Side-chain replacements in a minibinder against UreE

The binder covers a surface made mostly of beta strands and adjoining loops, where hydrophobic side chains lie among charged ones. This surface belongs to the urease accessory protein UreE from Pseudomonadota.

Target sequence: MQRIIEILPAGSWPEAAATEIFAADYEGRHRRRLVIDLQSGEKVLLDLEHARLLHAGDGLKLEDGRIILVRSLPEELMEVTAGNSLHLLRLAWHIGNRHLPAAIEEHRILIRHDHVIADMIHGLGGHVHMVMAAFDPESGAYAGRVGVHQHDNGHAHHSHN

The starting design is an 84-residue minibinder that lays two helices against it: QYTRKELFVIARQLYNQGKRYMVQSRERAAEAERVAARSSGEEGEEEVERLLKEAADLRRRANRVFKRAEEFAERLQRAIEEEQ

Structure prediction before any mutation:
């Protein structure tokens, strides 16, 4: 089985160089080990020391030099909004305290569907709306660190260095 | 700004995900039939109801995914038609 030997960060390589596309939701892109079926039916292996999030625009370089472009598959997300910007920032802080993967935008926060978290947001006076969208949360400050312990989803750094 | 190849791959993967939800829904319904056939009384009826509710939820999730897949397929069709 051909192996992926390098991950080219989104924006660091020309996407036109890719000959294959891998599209998956967040759970399918946040893996330690992954078998990808190419368009030809060929199977290739990604086998990392630790789980990490594959971001949209990442390039997965194979041993033979081919590159697979990563894309985020639309999925059910919670769109979190608030009555003003300060309130939205406070909601982001609460979400961050729970170590939840989040995509933070100027006027909304996107997180994975979770009824318990929706109840928390409502209790804090925020609003939750279900949307189908691509989810590519930011990596946290510890994205490269081994052993970042998370329950049922991986830990992503929430800030740029 | 997805390329045509990207639109095709995304639509295909969404259809595949919807089909997986439908398989899971059918598995829940089949299990409900097996429970109904071997059980009686309140406990068996509660388990059947739970399984049928899960099957219905999986079908609704599949339908939402199929709808999204169709949106990508329509974008692809428009991109092909505009290639002149």
């Amino acid at each position: 089985m051909q192996r992926i030997i390098e991950i080219l960060p989104a924006g660091s390589w020309p996407e036109a160089a890719a000959t294959e596309i891998f599209a998956a939701d967040y759970e399918g892109r946040h893996r330690r080990r992954l078998v990808i079926d190419l368009q030809s039916g060929e199977k290739v292996l990604l086998d990392l020391e630790h789980a990490r999030l594959l971001h949209a625009g990442d390039g997965l370089k194979l041993e033979d030099g081919r590159i697979i472009l990563v894309r985020s598959l639309p999925e059910e997300l919670m769109e979190v909004t608030a009555g003003n910007s300060l309130h939205l920032l406070r909601l982001a802080w609460h979400i961050g305290n729970r170590h939840l993967p989040a995509a933070i935008e100027e006027h909304r926060i996107l997180i994975r569907h979770d009824h318990v978290i929706a109840d928390m947001i409502h209790g804090l006076g925020g609003h939750v709306h279900m949307v189908m969208a691509a989810f590519d949360p930011e990596s946290g400050a510890y994205a490269g660190r081994v052993g970042v312990h998370q329950h049922d989803n991986g830990h992503a750094h929430h800030s740029h260095n | 700004q997805y390329t045509r190849k990207e639109l095709f791959v995304i639509a295909r993967q969404l259809y595949n995900q919807g089909k997986r939800y439908m398989v899971q829904s059918r598995e829940r319904a089949a299990e409900a039939e097996r429970v109904a056939a071997r059980s009686s009384g309140e406990e068996g009826e509660e388990e059947v109801e739970r399984l049928l509710k899960e099957a219905a939820d999986l079908r609704r999730r599949a339908n939402r995914v199929f709808k999204r897949a169709e949106e990508f397929a329509e974008r692809l069709q428009r991109a092909i038609e505009e290639e002149q």

All structures and binding effects here come from calculation rather than experiment. Each round makes one replacement in the working design, the best binder so far, and is judged against it.

The first round is R64->Y, in the binder's second helix, where the arginine forms a salt bridge with target E76. The replacement is predicted to be very harmful, and the variant has no reliable placement on the target. Tyrosine carries no positive charge, so loss of the pairing with the glutamate is a likely cause. R64 stays.

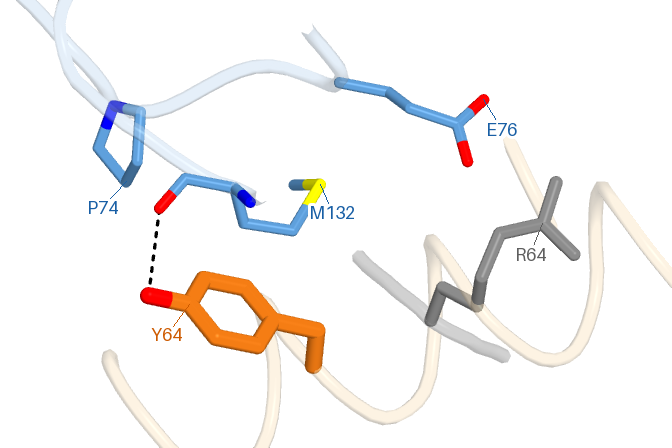
R64->Y with target P74, E76 and M132, showing the old side chain in gray, the new one in orange and the target's residues in blue. Throughout, dashed lines are the polar contacts of just the one model drawn; the text counts only contacts that most of the models share.

Q17->K changes a first-helix glutamine that only grazes target D25. Predicted binding is improved. The lysine makes a salt bridge with that aspartate, and its length and positive charge probably turn a marginal contact into a useful one. K17 enters the working design.

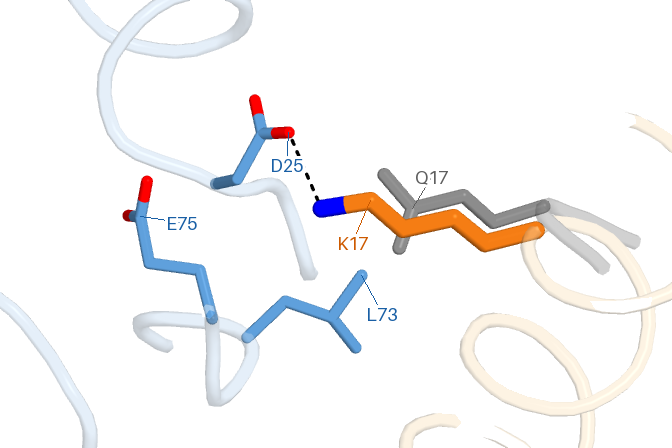
Q17->K with target D25, L73 and E75.

E6->A shortens a first-helix glutamate that rests against target I21 and forms a salt bridge with target R71, while lying near the like charge of target E15. This is predicted to destabilize the complex severely, and no dependable binding position emerges. The salt bridge and packing seem to be worth more than any relief from repulsion, and E6 is retained.

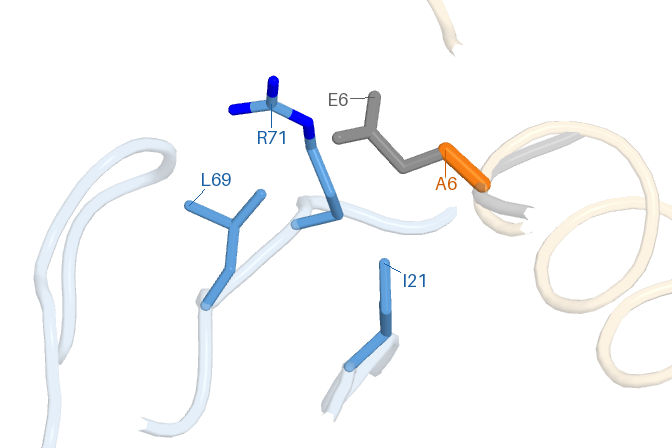
E6->A, laid onto the earlier design's pose, with target I21, L69 and R71.

Y2->W falls in the loop at the binder's N terminus, where tyrosine lies against target R71. It is predicted to impair binding and is dropped. Tryptophan touches the same arginine, and binder V65 gains a contact with target M132, so the contacts do not explain the decline.

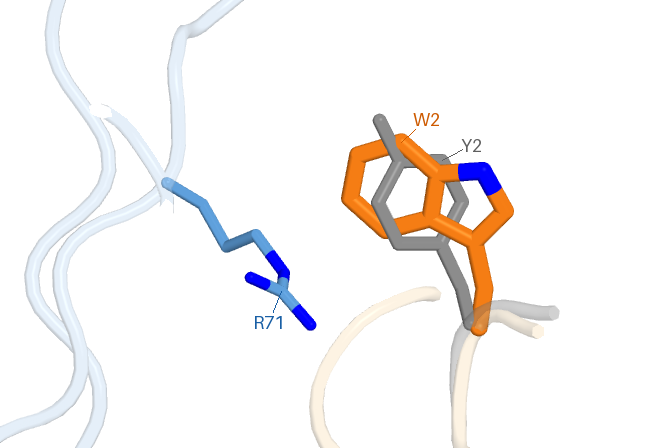
Y2->W beside target R71.

Y2->R exchanges the same tyrosine, with its contact to target R71, for a positively charged residue. Predicted binding is greatly reduced, and the binder's position becomes uncertain. An aromatic ring can lie favorably against arginine, whereas another arginine may repel it. Since tryptophan also falls short, the particular size or shape of tyrosine may matter too. Y2 remains.

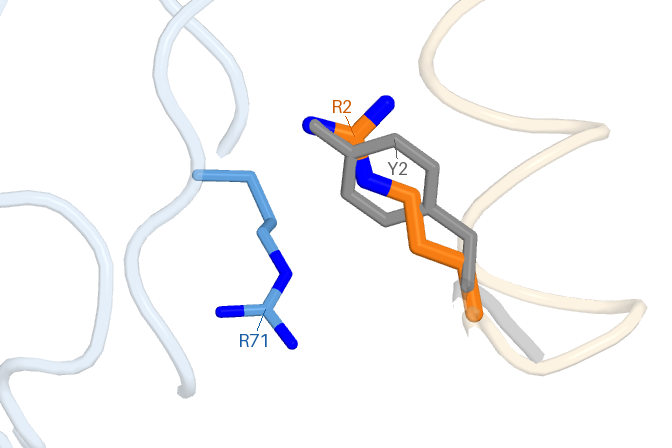
Y2->R, laid onto the earlier design's pose, beside target R71.

V65->Y enlarges a second-helix valine that scarcely reaches target M132. The replacement is predicted to stabilize the complex. Tyrosine lies against target E75, E76 and M132. Nearby, binder R64 now touches target M132, and binder R68 forms a hydrogen bond to that methionine's backbone. The ring probably fills space that valine leaves open. Y65 is carried forward with K17.

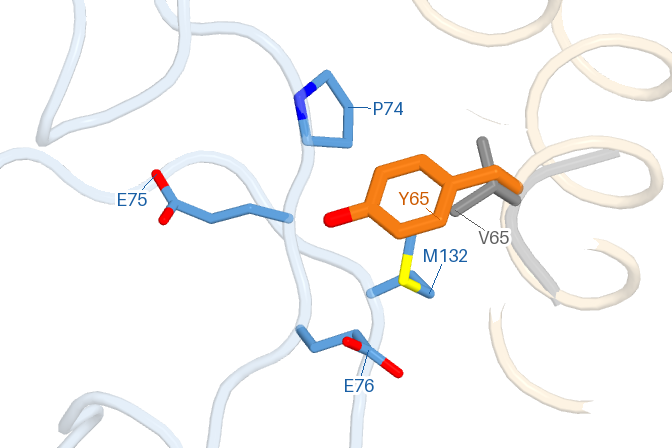
V65->Y with target P74, E75, E76 and M132.

L14->Y puts the same ring on the first helix, where leucine sits against target L73 and P74. It is predicted to be very harmful, leaving no trustworthy model of the bound state. Leucine appears to fit this hydrophobic loop already, and a longer, stiffer side chain with a polar tip may crowd it. The working design keeps L14.

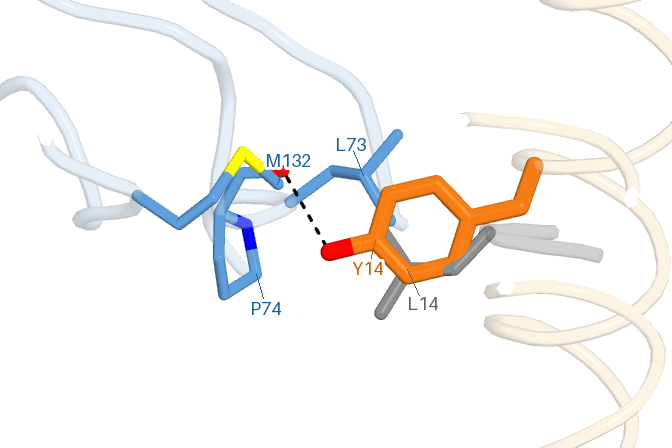
L14->Y with target L73, P74 and M132.

K53->R alters a second-helix lysine that has no lasting contact with the target. Predicted binding is essentially unchanged. Arginine makes no steady contact either, which probably explains the result, although the hydrogen bond from binder R68 to the backbone of target M132 disappears. The replacement is not kept.

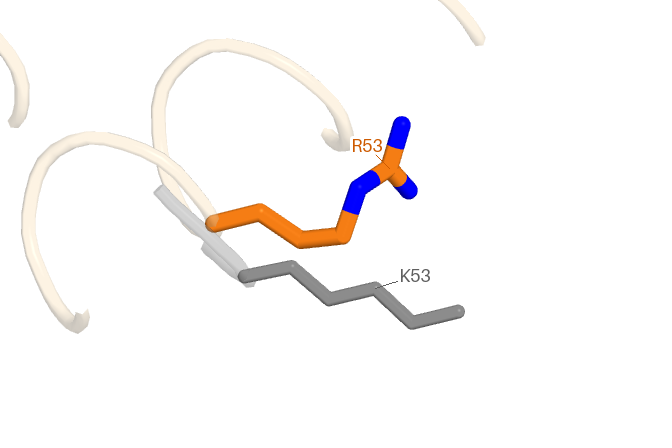
K53->R, with no target residue close enough to be drawn.

R68->F replaces the second-helix arginine that touches target M132 and hydrogen-bonds to its backbone. The change is predicted to be harmless. Phenylalanine contacts target P74 and M132. Elsewhere, binder I10 meets target L73 and binder Y65 gains a hydrogen bond to the backbone of target E76, while binder R64 loses touch with target M132. Gains and losses may roughly cancel, and the working design stays as it is.

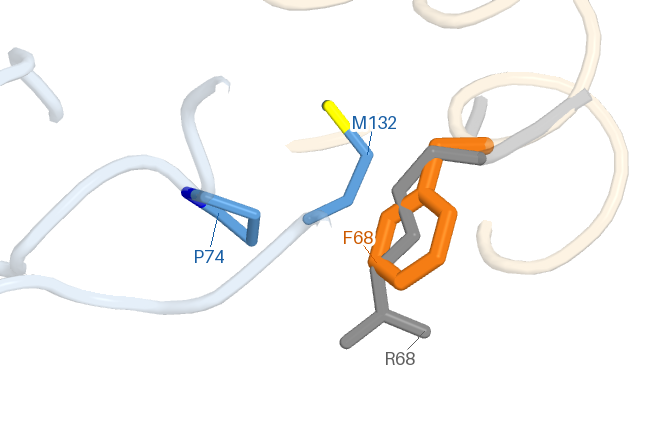
R68->F with target P74 and M132.

V9->T swaps a methyl group for a hydroxyl on a first-helix valine that rests on target I21. Predicted binding is reduced. Threonine keeps the contact, so the likely cost is chemical: a polar group is a poorer partner for the hydrocarbon side chain of isoleucine. V9 is retained.

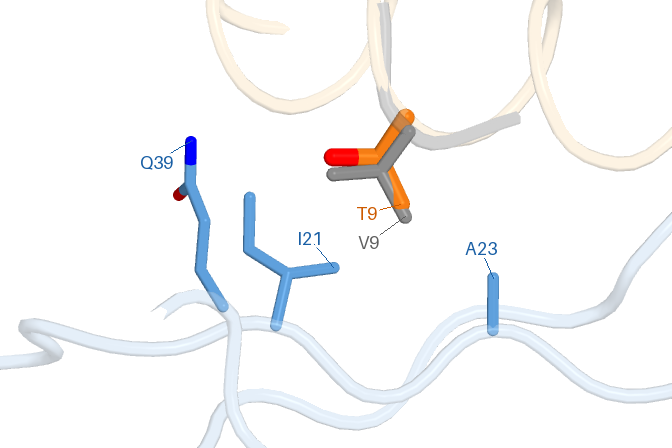
V9->T with target I21, A23 and Q39.

I10->Y changes the next residue, an isoleucine in only light contact with target A23, L73 and P74. It is predicted to impair binding severely. Tyrosine presses against target A23, R71 and P74, but binder Y2 loses its contact with target R71, and binder R68 its hydrogen bond to target M132. Binder E6 also no longer lies near target E15. These scattered changes suggest that the ring pushes the binder out of its earlier fit, and I10 stays.

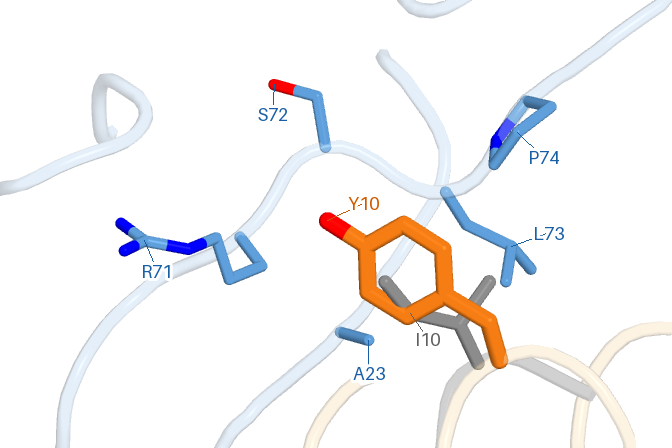
I10->Y with target A23, R71, S72, L73 and P74.

K5->R involves a first-helix lysine that hydrogen-bonds to the backbone of target T19 and leans on target I21. Predicted binding is about the same. Arginine keeps the isoleucine contact and trades the hydrogen bond for a salt bridge with target E20, apparently an even exchange. The working design keeps K5.

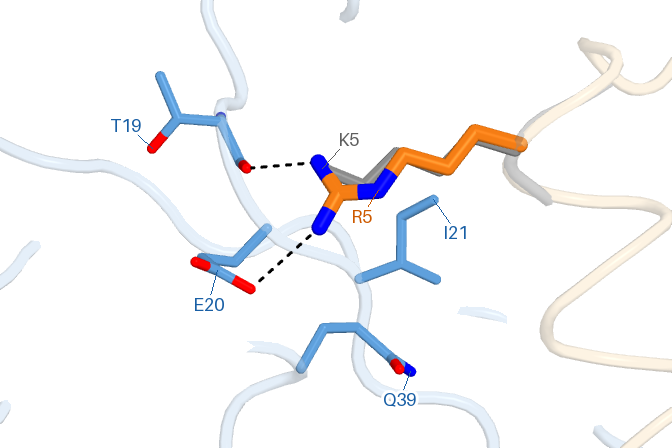
K5->R with target T19, E20, I21 and Q39.

Y65->K puts a positive charge where the binder's tyrosine lies against target E75, E76 and M132. The replacement is predicted to destabilize the complex greatly, and the variant cannot be placed with any certainty. Despite the neighboring glutamates, this position seems to need a broad packing surface that neither lysine nor valine supplies. Y65 remains.

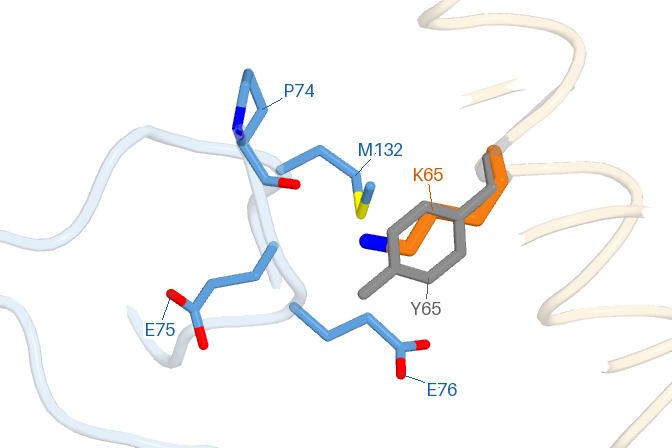
Y65->K, laid onto the earlier design's pose, with target P74, E75, E76 and M132.

R68->T puts a short, branched residue in place of the arginine that contacts target M132 and bonds to its backbone. It is predicted to be helpful. Threonine gives up the hydrogen bond and sits against target P74 and M132. Binder Q13 now touches target A23 and hydrogen-bonds to its backbone, and binder E6 reaches target L69, while binder Y65 loses contact with target E75. Phenylalanine reaches the same target residues as threonine without a predicted gain, so the benefit may come from a smaller side chain letting the first helix settle closer. T68 joins the working design.

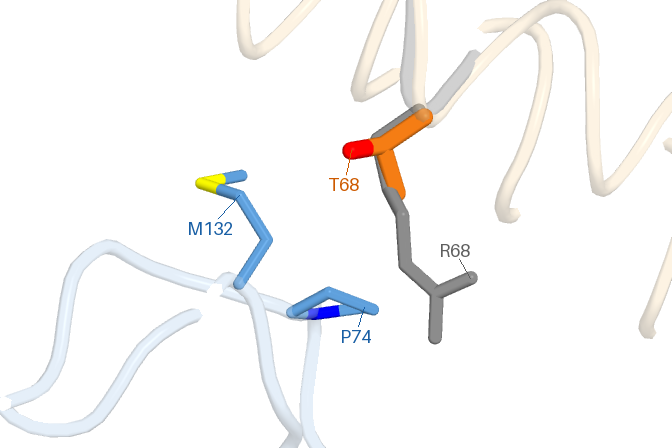
R68->T with target P74 and M132.

E6->K reverses the charge of the glutamate that pairs with target R71, touches target I21 and L69, and lies near target E15. Predicted binding is sharply reduced, with no reliable bound arrangement. Lysine might suit the nearby glutamate, but it would also face the arginine. Together with the alanine result, this points to the salt bridge as the more important interaction, and E6 stays.

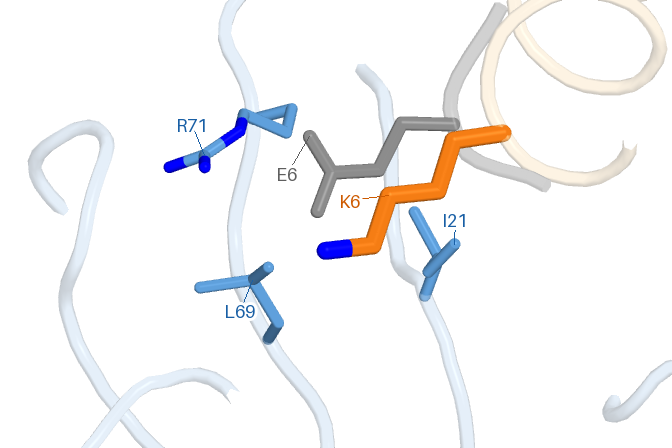
E6->K, laid onto the earlier design's pose, with target I21, L69 and R71.

Y65->F removes the hydroxyl from the ring that now rests on target E76 and M132. This is predicted to be harmless. Phenylalanine keeps those contacts, although binder E6 no longer reaches target L69. The ring itself therefore seems to supply most of what tyrosine offers here. The working design retains Y65.

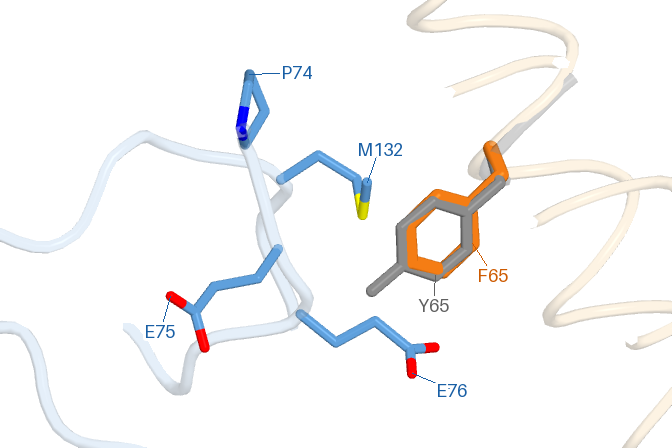
Y65->F with target P74, E75, E76 and M132.

K5->R comes up again, now with T68 in the binder, and the lysine still bonds to the backbone of target T19 and touches target I21. Predicted binding is again essentially unchanged. Arginine preserves those interactions and adds a salt bridge with target E20, while binder E6 loses its contact with target L69. The extra charge pair may be too exposed to water to add much. K5 is kept.

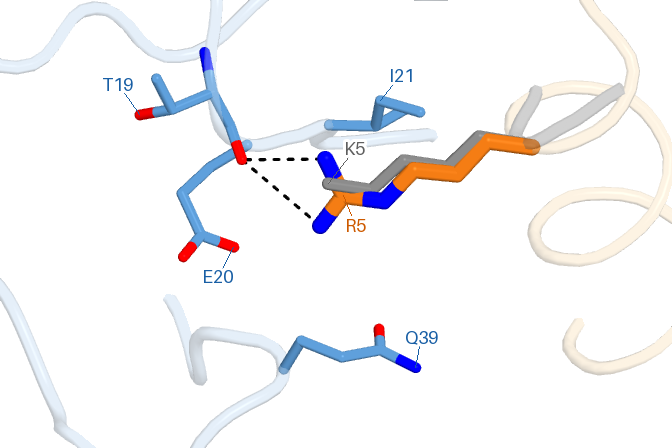
K5->R in the design carrying T68, with target T19, E20, I21 and Q39.

The best design of the series carries Q17->K, V65->Y and R68->T, and its predicted binding is greatly improved over the start, with a confidently modelled interface.

Final sequence: QYTRKELFVIARQLYNKGKRYMVQSRERAAEAERVAARSSGEEGEEEVERLLKEAADLRRRANRYFKTAEEFAERLQRAIEEEQ

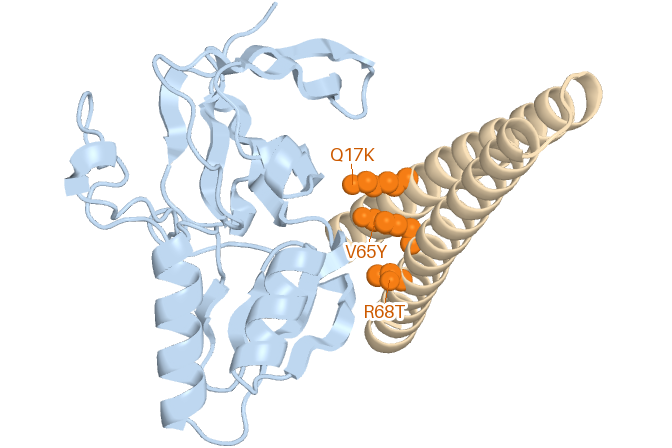
The whole final complex, with the target in pale blue, the binder in pale orange and the side chains that differ from the start as orange spheres.

Against this surface, the predictions favor close hydrophobic packing accompanied by matched charges. Binder E6 pairs with target R71, binder K17 with target D25, and binder R64 with target E76. The favored packing residues are tyrosine at binder position 2 against target R71, nonpolar valine at 9 against target I21, and leucine at 14 against target L73 and P74. Around target M132, the predictions favor an aromatic ring at binder position 65, either tyrosine or phenylalanine, and a compact threonine at 68. Lysine and arginine serve about equally at binder position 5. Binder Q13, R61 and F72 also contact the target in the final model, but no replacement tests their importance.

The predictions argue against removing the charge at binder position 6 or 64, placing a positive charge at 2, 6 or 65, enlarging 2 to tryptophan, or making 9 polar. Added bulk depends on location: tyrosine is predicted to improve binding at 65, where there seems to be room, and to impair it severely at 10 and 14, where the smaller aliphatic side chains are favored.